Client: My target is a RidA family protein from Acetobacteraceae. The site covers several strands, with neighbouring helices and loops.

Target sequence: MISGTFAPAAIEHRAPLNRPREVRVRRVTGFDRSRNGFSRRLSDQCRQALRNGADSLATAGLSMQDVVRVVYLVRDADAFPACFPFLRDAFGEARPAATLRFVDGFDVDGMQIELELFARAGVSEPDRGTRLRDD

Starting minibinder, 73 residues: GPLIINILATKYTPKDVKKYEKLAKEFLRSLGFKPGDPVIVKIRPISPAKLKAKIERSRKGGFPDPNEDDEDE

Predicted structure:
């Protein structure tokens, strides 16, 4: 049994010298504010989780197209393929790497999926700080 | 580089592996991959306790090594 959460996703930033800015969004769930809870179907939770993840990335100026790796925690492997159209719609051409971990469940009733998103800023976004002086 | 798909399985009978292989093929097709595209699929056993520990460690934050799943099986 894995702990679940109602809390908003956690976002972390890293901008090492001479490397692209990296963003990690942790504990992305399918919590739906309009229903104050989780949809019954895994695929609906997945769709909501993708929206919630996109919203979190947007606060860092990124989109789902910037995602390079996703970790999926999923309760029901047999139901997971119903999510695939939503994954394709969300990531488009990005094709992030995937780690799939099938768990026995979450300790939050009805919760069926959790994501972690790893994104990297593209070449069009310069490094933070004054790496090059154009004086 | 190739797309890497890691599946960590707590149940690892031949039937379970066939299920995960089929799931991986469907996943790749839905993402638009074609036969011959550079993809690596890894299906590996893991104990329930080790999987839970791995998940709880990742929830503490930071930026884990992308190859961590390969090294922590």

Consultant: Every structure and binding outcome here is a computer prediction, judged by how a model scores the interface, and none is measured. Edits always refer to the binder, and the residues they contact belong to the target.

Client: Take Ile7Phe + Phe63Trp first. Ile7, on the binder's strand, touches Leu100 and Phe102. Loop residue Phe63 lies across target residues 12–14 and 22–24.

Consultant: This variant is superior by the score and becomes the running best, so both edits carry forward. Phe7 keeps both partners, Trp63 keeps most, and binder Leu8 gains a backbone hydrogen bond to Phe102. Larger aromatic surfaces may fit more snugly, though neither edit can be credited alone.

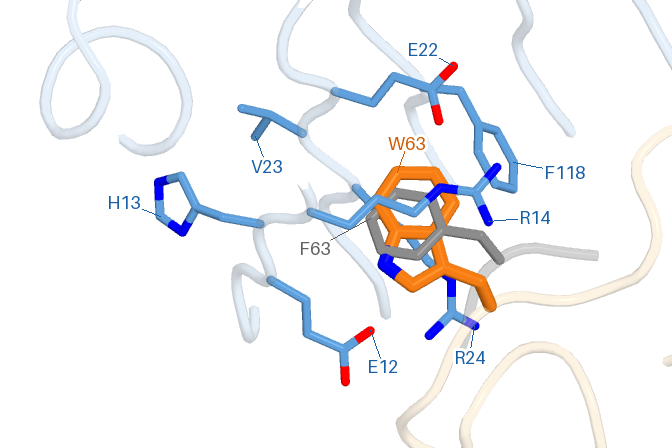
Phe63Trp is shown with the old side chain gray, the new one orange, and target residues including His13, Arg14 and Arg24 blue. Here and below, any dashes link polar atoms that lie close in one sampled model; a bond that most other predictions lack is treated as absent in the text.

Client: What about Lys54Arg + Ile55Lys in the second helix? Lys54 contacts Arg101, and Ile55 rests against Leu73.

Consultant: By the score, it is far inferior to the running best. Lys55 trades Leu73 for a salt bridge to Glu114, while Arg54 sits near positive Arg101 without the former hydrogen bond. Lost hydrophobic packing and repulsion probably outweigh the bridge.

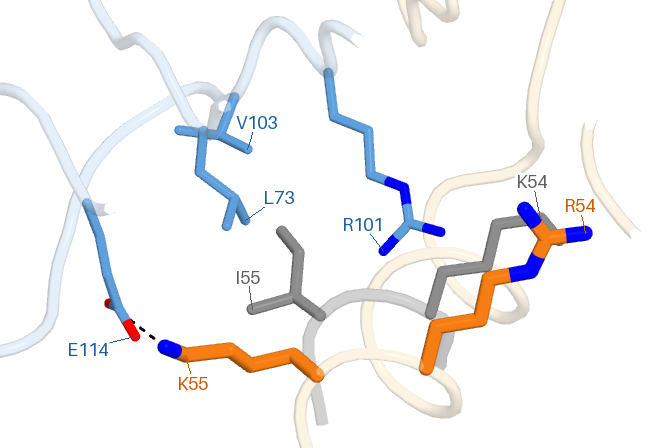
Lys54Arg + Ile55Lys is shown with target Leu73, Arg101 and Glu114.

Client: And Phe27Met + Asp69Leu? Phe27, in the first helix, nestles among Tyr72, Phe80, Phe84 and Ala98. Asp69, in the tail, pairs with Arg69 and Arg101 and hydrogen-bonds to Thr99.

Consultant: That one is inferior by the score. Met27 reaches Leu100 but loses Phe80 and Ala98, and Leu69 touches Arg69 and Phe118 without salt bridges. Losing either the ring or the charge could be responsible.

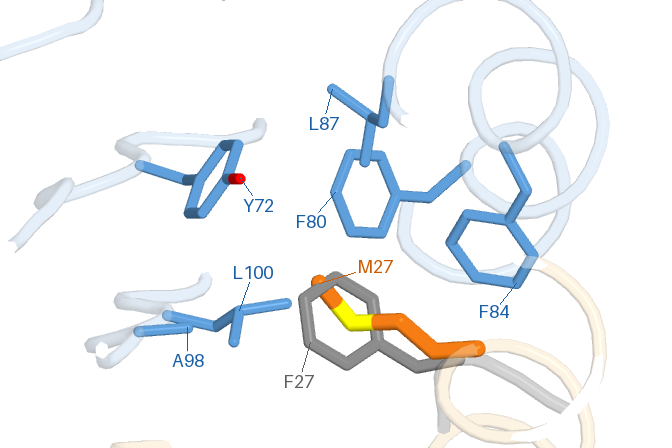
Phe27Met appears among target Tyr72, Phe80, Phe84 and Leu100.

Client: Next is Gly61Asn + Trp63Ile. Loop residue Gly61 only grazes Glu12, Arg24 and Arg26, while Trp63 covers His13, Arg14 and residues 22–24.

Consultant: It comes out far inferior. Asn61 makes a backbone hydrogen bond to Arg26, but Ile63 merely brushes Arg24. Isoleucine seems too small to span that broad patch.

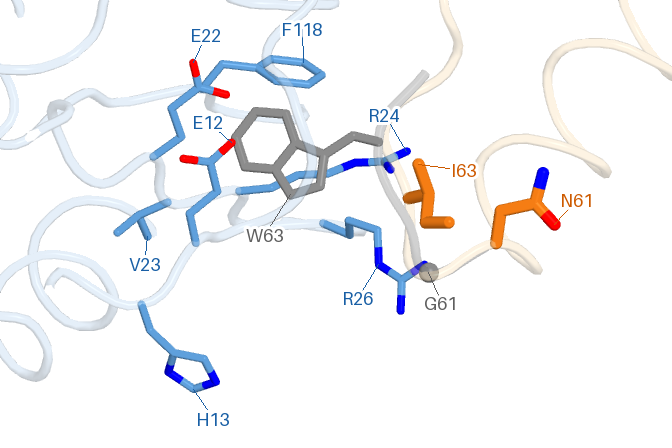
Gly61Asn + Trp63Ile is drawn beside target His13, Arg24 and Arg26.

Client: How does Leu8Tyr + Lys19Asn fare? Strand residue Leu8 touches Thr99 and Arg101, and Lys19, in the first helix, forms a salt bridge with Asp78.

Consultant: The score rates it inferior. Tyr8 preserves the packing and backbone pairing, whereas Asn19 finds no lasting partner. The missing bridge is a plausible cause, though tyrosine's bulk could also matter.

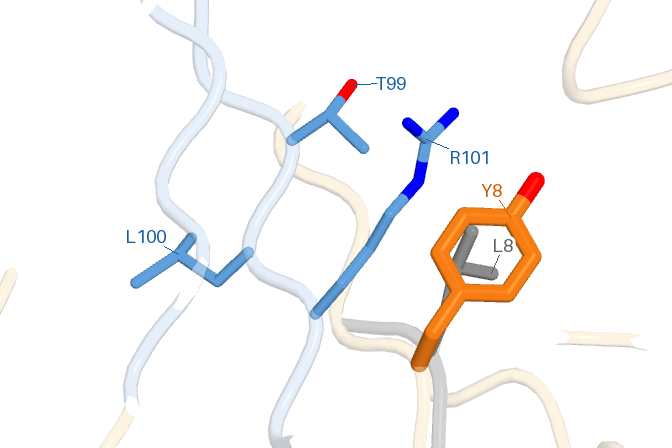
Leu8Tyr is shown against target Thr99, Leu100 and Arg101.

Client: Consider Ile5Thr + Tyr20Ser. Strand residue Ile5 contacts Ala97 and Ala98, and helix residue Tyr20 leans on Phe102.

Consultant: This is inferior by a wide margin. Thr5 retains only Ala98, Ser20 loses steady contact, and binder Ile4 loses its backbone bond to Ala98. The smaller, polar side chains may loosen both strand and helix.

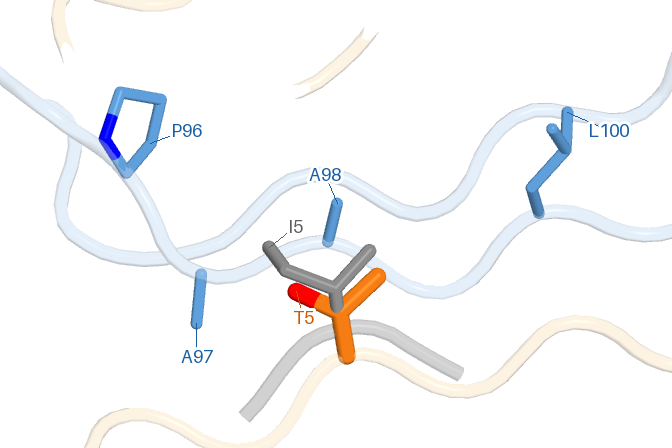
Ile5Thr appears beside target Pro96, Ala97 and Ala98.

Client: What of Trp63Lys + Glu68Asp? Trp63 covers the patch around Arg14 and Arg24, and tail residue Glu68 pairs with Arg69 and Arg101.

Consultant: The pair is far inferior by the score. Lys63 has no stable contact, and Asp68 hardly reaches Arg101. Lysine probably suits an arginine-bearing patch poorly, and aspartate may be too short for the bridges.

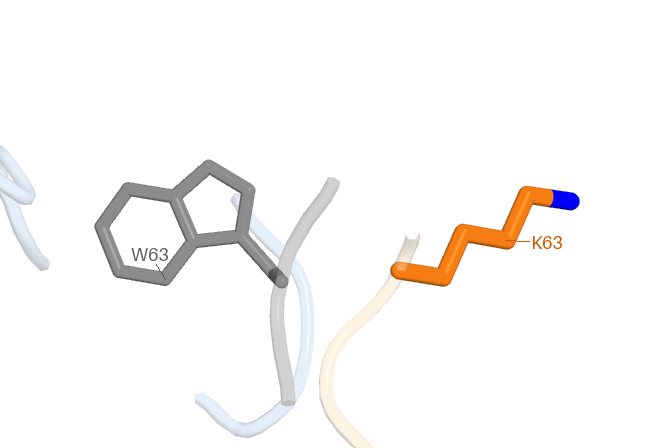
Trp63Lys is shown with the old binder overlaid on the new pose and no target residue near enough to draw.

Client: And Arg59Lys + Trp63Ile? Besides the tryptophan on that patch, this changes second-helix Arg59, which contacts Arg26 and Arg27 and pairs with Glu114.

Consultant: Against the running best, it is far inferior. Lys59 stays beside positive Arg27 but loses the Glu114 bridge, and Ile63 touches only Arg14. Every replacement of Trp63 so far sheds packing, suggesting the ring matters, although none comes alone.

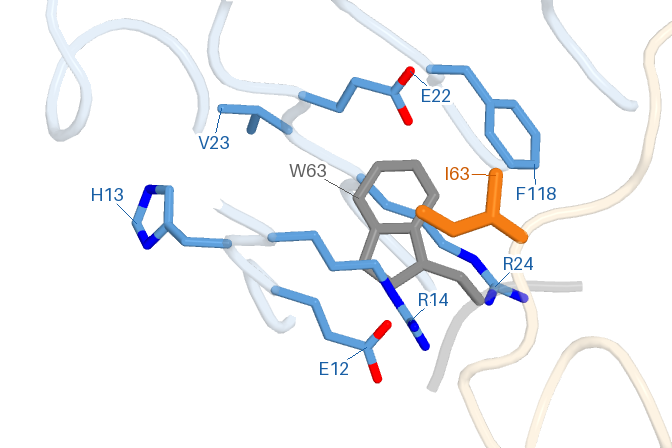
Trp63Ile is drawn with target His13, Arg14, Val23 and Arg24.

Client: Now Ile4Arg + Phe33Ile. Ile4 bonds to Ala98 through the strand backbone, and loop residue Phe33 rests on Arg95.

Consultant: The result is superior by the score, and both edits join the running best. Arg4 and Ile33 keep the same contacts, so these do not explain the gain. Binder Phe27 adds Leu87 and Leu100, which may reflect better seating of its helix.

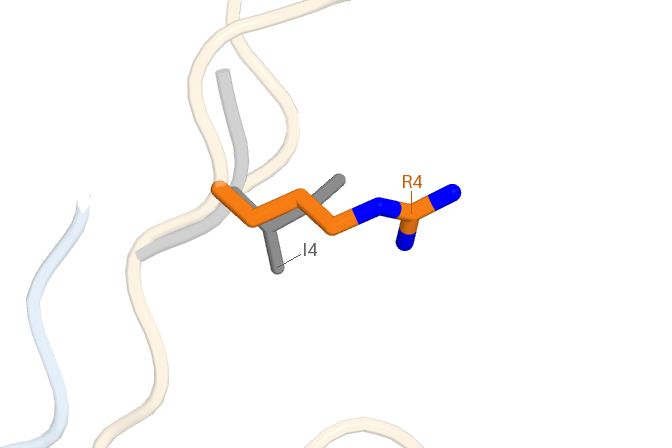
Ile4Arg is shown with no target residue close enough to draw.

Client: What happens with Leu3Arg + Leu51Lys? Strand residue Leu3 touches Arg95 and Ala97, while Leu51, in the second helix, touches Arg101 and Val103.

Consultant: The score puts it far inferior. Arg3 hydrogen-bonds to the Arg95 backbone and Lys51 pairs with Asp104, but binder Ile33 and Asp37 both lose Arg95. Added positive charge may disturb the arrangement around that arginine.

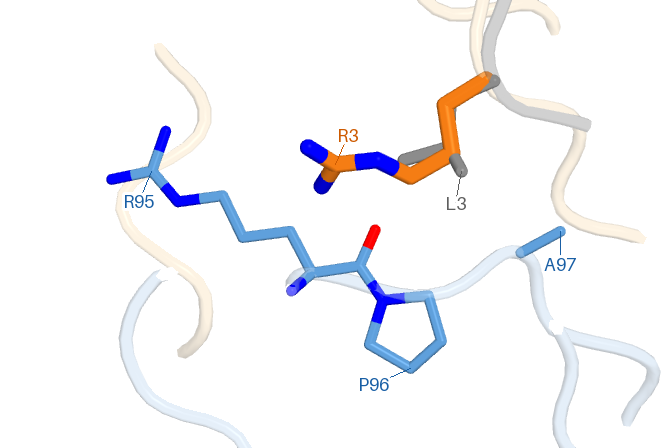
Leu3Arg appears alongside target Arg95, Pro96 and Ala97.

Client: How about Asn6Gln + Ile33Phe? Asn6 pairs its backbone with Ala98 and Leu100 and sits against Thr99. Ile33 touches Arg95.

Consultant: It proves far inferior. Phe33 still touches Arg95, and Gln6 keeps the backbone bonds but loses Thr99. Since an earlier running best accommodates Phe33, the longer glutamine is the likelier problem.

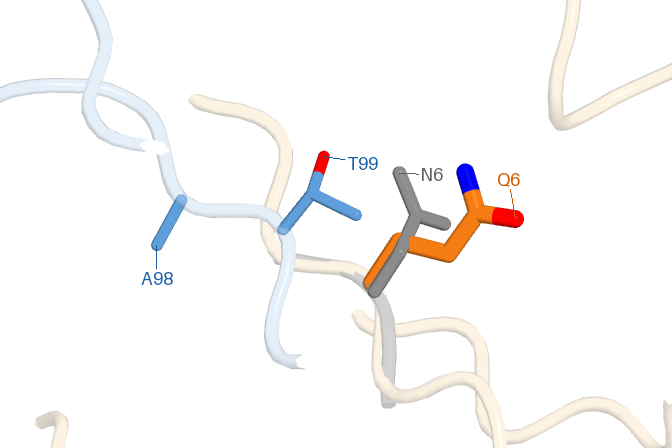
Asn6Gln is shown beside target Ala98 and Thr99.

Client: Then Lys19Glu + Asp69Glu? Lys19 pairs with Asp78, and Asp69 engages Arg69, Arg101 and Thr99.

Consultant: By the score, that variant is inferior. Glu19 puts a negative charge beside Asp78, while Glu69 keeps both bridges but loses Thr99. Repulsion and extra length may each contribute.

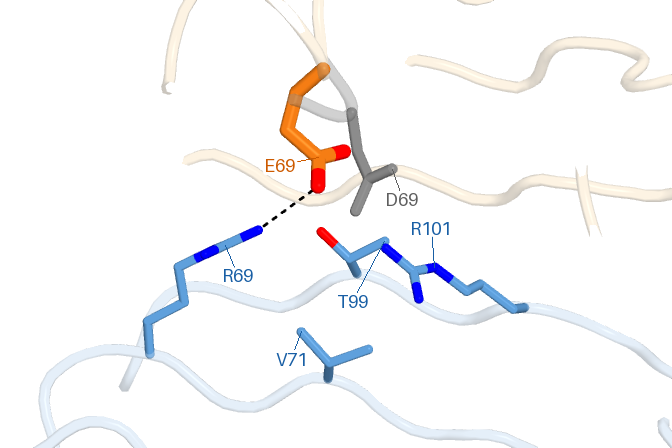
Asp69Glu is drawn with target Arg69, Thr99 and Arg101.

Client: Take Phe27Ile + Lys60Asp. Phe27 now contacts Tyr72, Phe80, Phe84, Leu87, Ala98 and Leu100. Loop residue Lys60 has a backbone hydrogen bond to Arg24.

Consultant: It is far inferior to the running best. Ile27 retains only Phe84, and Asp60 has no persistent contact. A shorter, branched side chain probably underfills the hydrophobic pocket.

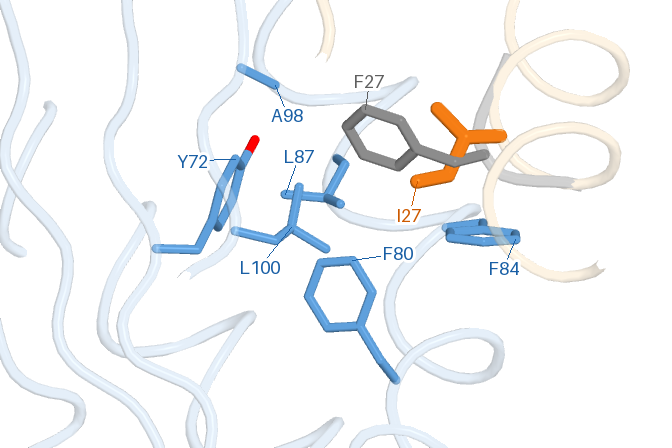
Phe27Ile appears among target Tyr72, Phe80, Phe84 and Leu87.

Client: What about Leu31Gln + Gly61Asn? Leu31 ends the first helix with a backbone bond to Arg88, and Gly61 skims Glu12, Arg24 and Arg26.

Consultant: The score is about level, so the running best stays. Gln31 adds a hydrogen bond to the Phe84 backbone, and Asn61 engages Glu12 and Arg26. Binder Leu23 and Phe27 lose some packing, perhaps cancelling those gains.

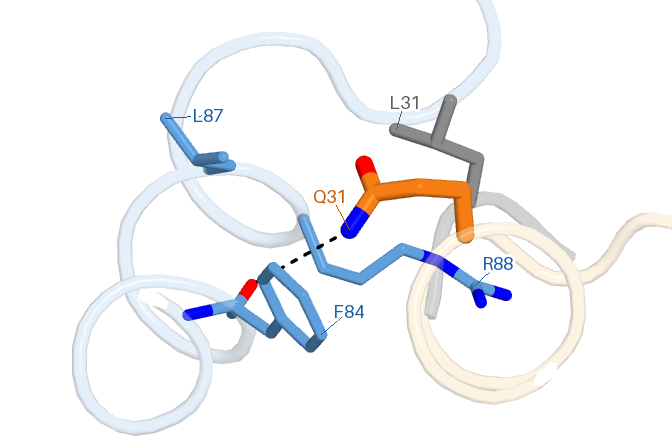
Leu31Gln is shown near target Phe84, Leu87 and Arg88.

Client: And Tyr20Ala + Phe27Ile? Tyr20 lies against Phe102, and Phe27 occupies the pocket by Tyr72 and Phe84.

Consultant: That combination is far inferior by the score. Ala20 makes no steady contact, and Ile27 reaches just Phe84 and Leu100. Removing both rings likely strips away much of the helix's hydrophobic face.

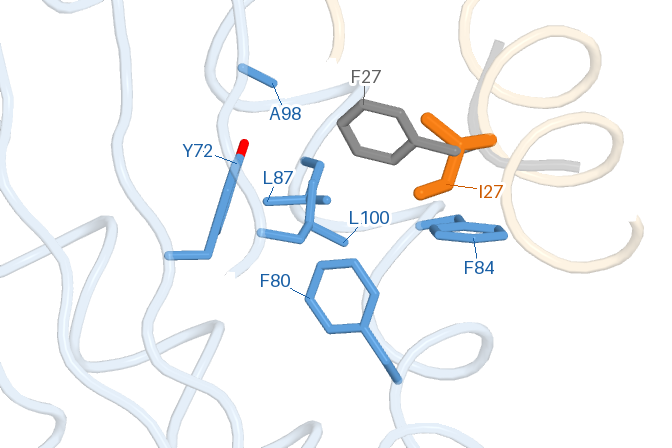
Phe27Ile is drawn with target Tyr72, Phe84, Ala98 and Leu100.

Client: How does Ser58Lys + Asp69Glu compare? Ser58, in the second helix, has a backbone bond to Arg24. Asp69 contacts Arg69, Arg101 and Thr99.

Consultant: It ranks far inferior. Lys58 shifts its backbone bond to Arg26 and brings positive charge near Arg101, while Glu69 disengages. Glutamate keeps its bridges in the other Asp69Glu variant, so the lysine may be disrupting this region.

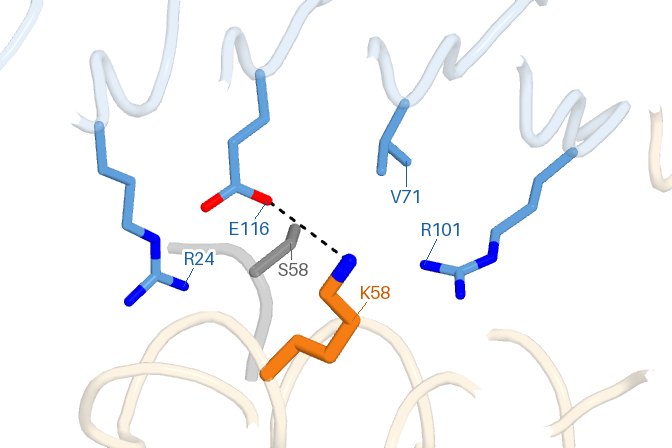
Ser58Lys appears with target Arg24, Val71, Arg101 and Glu116.

Client: What of Gly61Asn + Pro66Ala? Both loop residues make only glancing contact, Gly61 around Arg24 and Pro66 with Arg69.

Consultant: The score finds it far inferior. Asn61 hydrogen-bonds to Arg26, and Ala66 has no lasting partner. Gly61Asn also occurs in the level variant, hinting that proline's rigidity matters here, but the local contacts explain little.

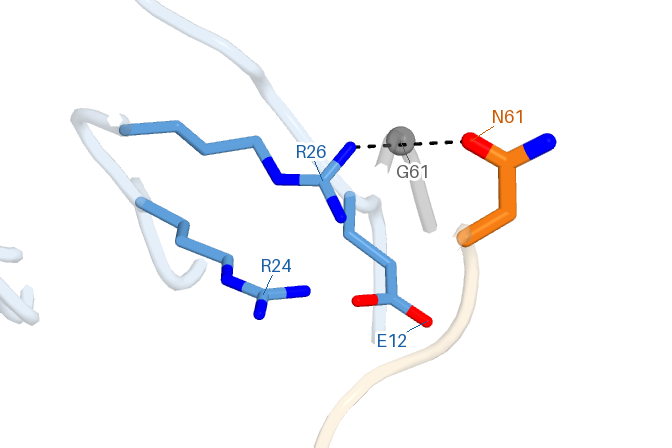
Gly61Asn is shown beside target Glu12, Arg24 and Arg26.

Client: Which design is best overall?

Consultant: It carries Ile4Arg + Ile7Phe + Phe33Ile + Phe63Trp. It is far superior to the start by the score, and its interface is predicted with confidence.

Final sequence: GPLRINFLATKYTPKDVKKYEKLAKEFLRSLGIKPGDPVIVKIRPISPAKLKAKIERSRKGGWPDPNEDDEDE

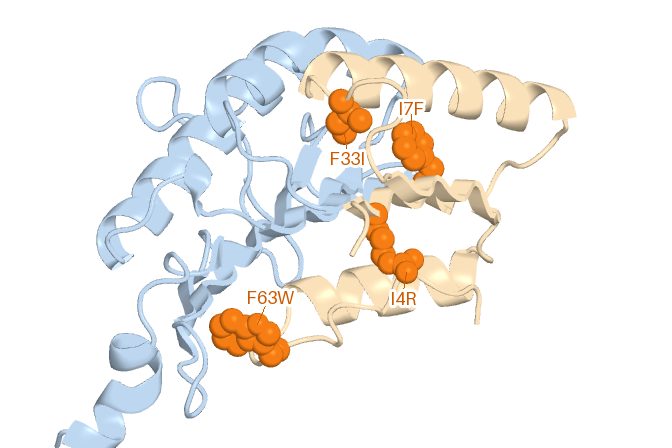
The final complex shows the target in pale blue and the binder in pale orange, with side chains changed from the start as orange spheres.

Client: So what does this target want from a binder?

Consultant: The predictions favor a binder strand, residues 4–8, pairing its backbone with target Ala98, Leu100 and Phe102, with compact Asn6 and hydrophobic side chains at 5, 7 and 8. They also favor aromatic rings on the binder: Tyr20 against target Phe102, Phe27 in the pocket around target Phe84, and Trp63 across the patch bearing target Arg14 and Arg24.

For charges, they favor binder Lys19 opposite Asp78, binder Arg59 opposite Glu114, and binder Glu68 and Asp69 opposite Arg69 and Arg101. They argue against shrinking the rings, replacing binder Pro66, or adding positive charge at binder positions 3, 51, 55 and 58, and a new salt bridge does not guarantee better predicted binding. Because the edits come in pairs, each single-position preference remains an inference.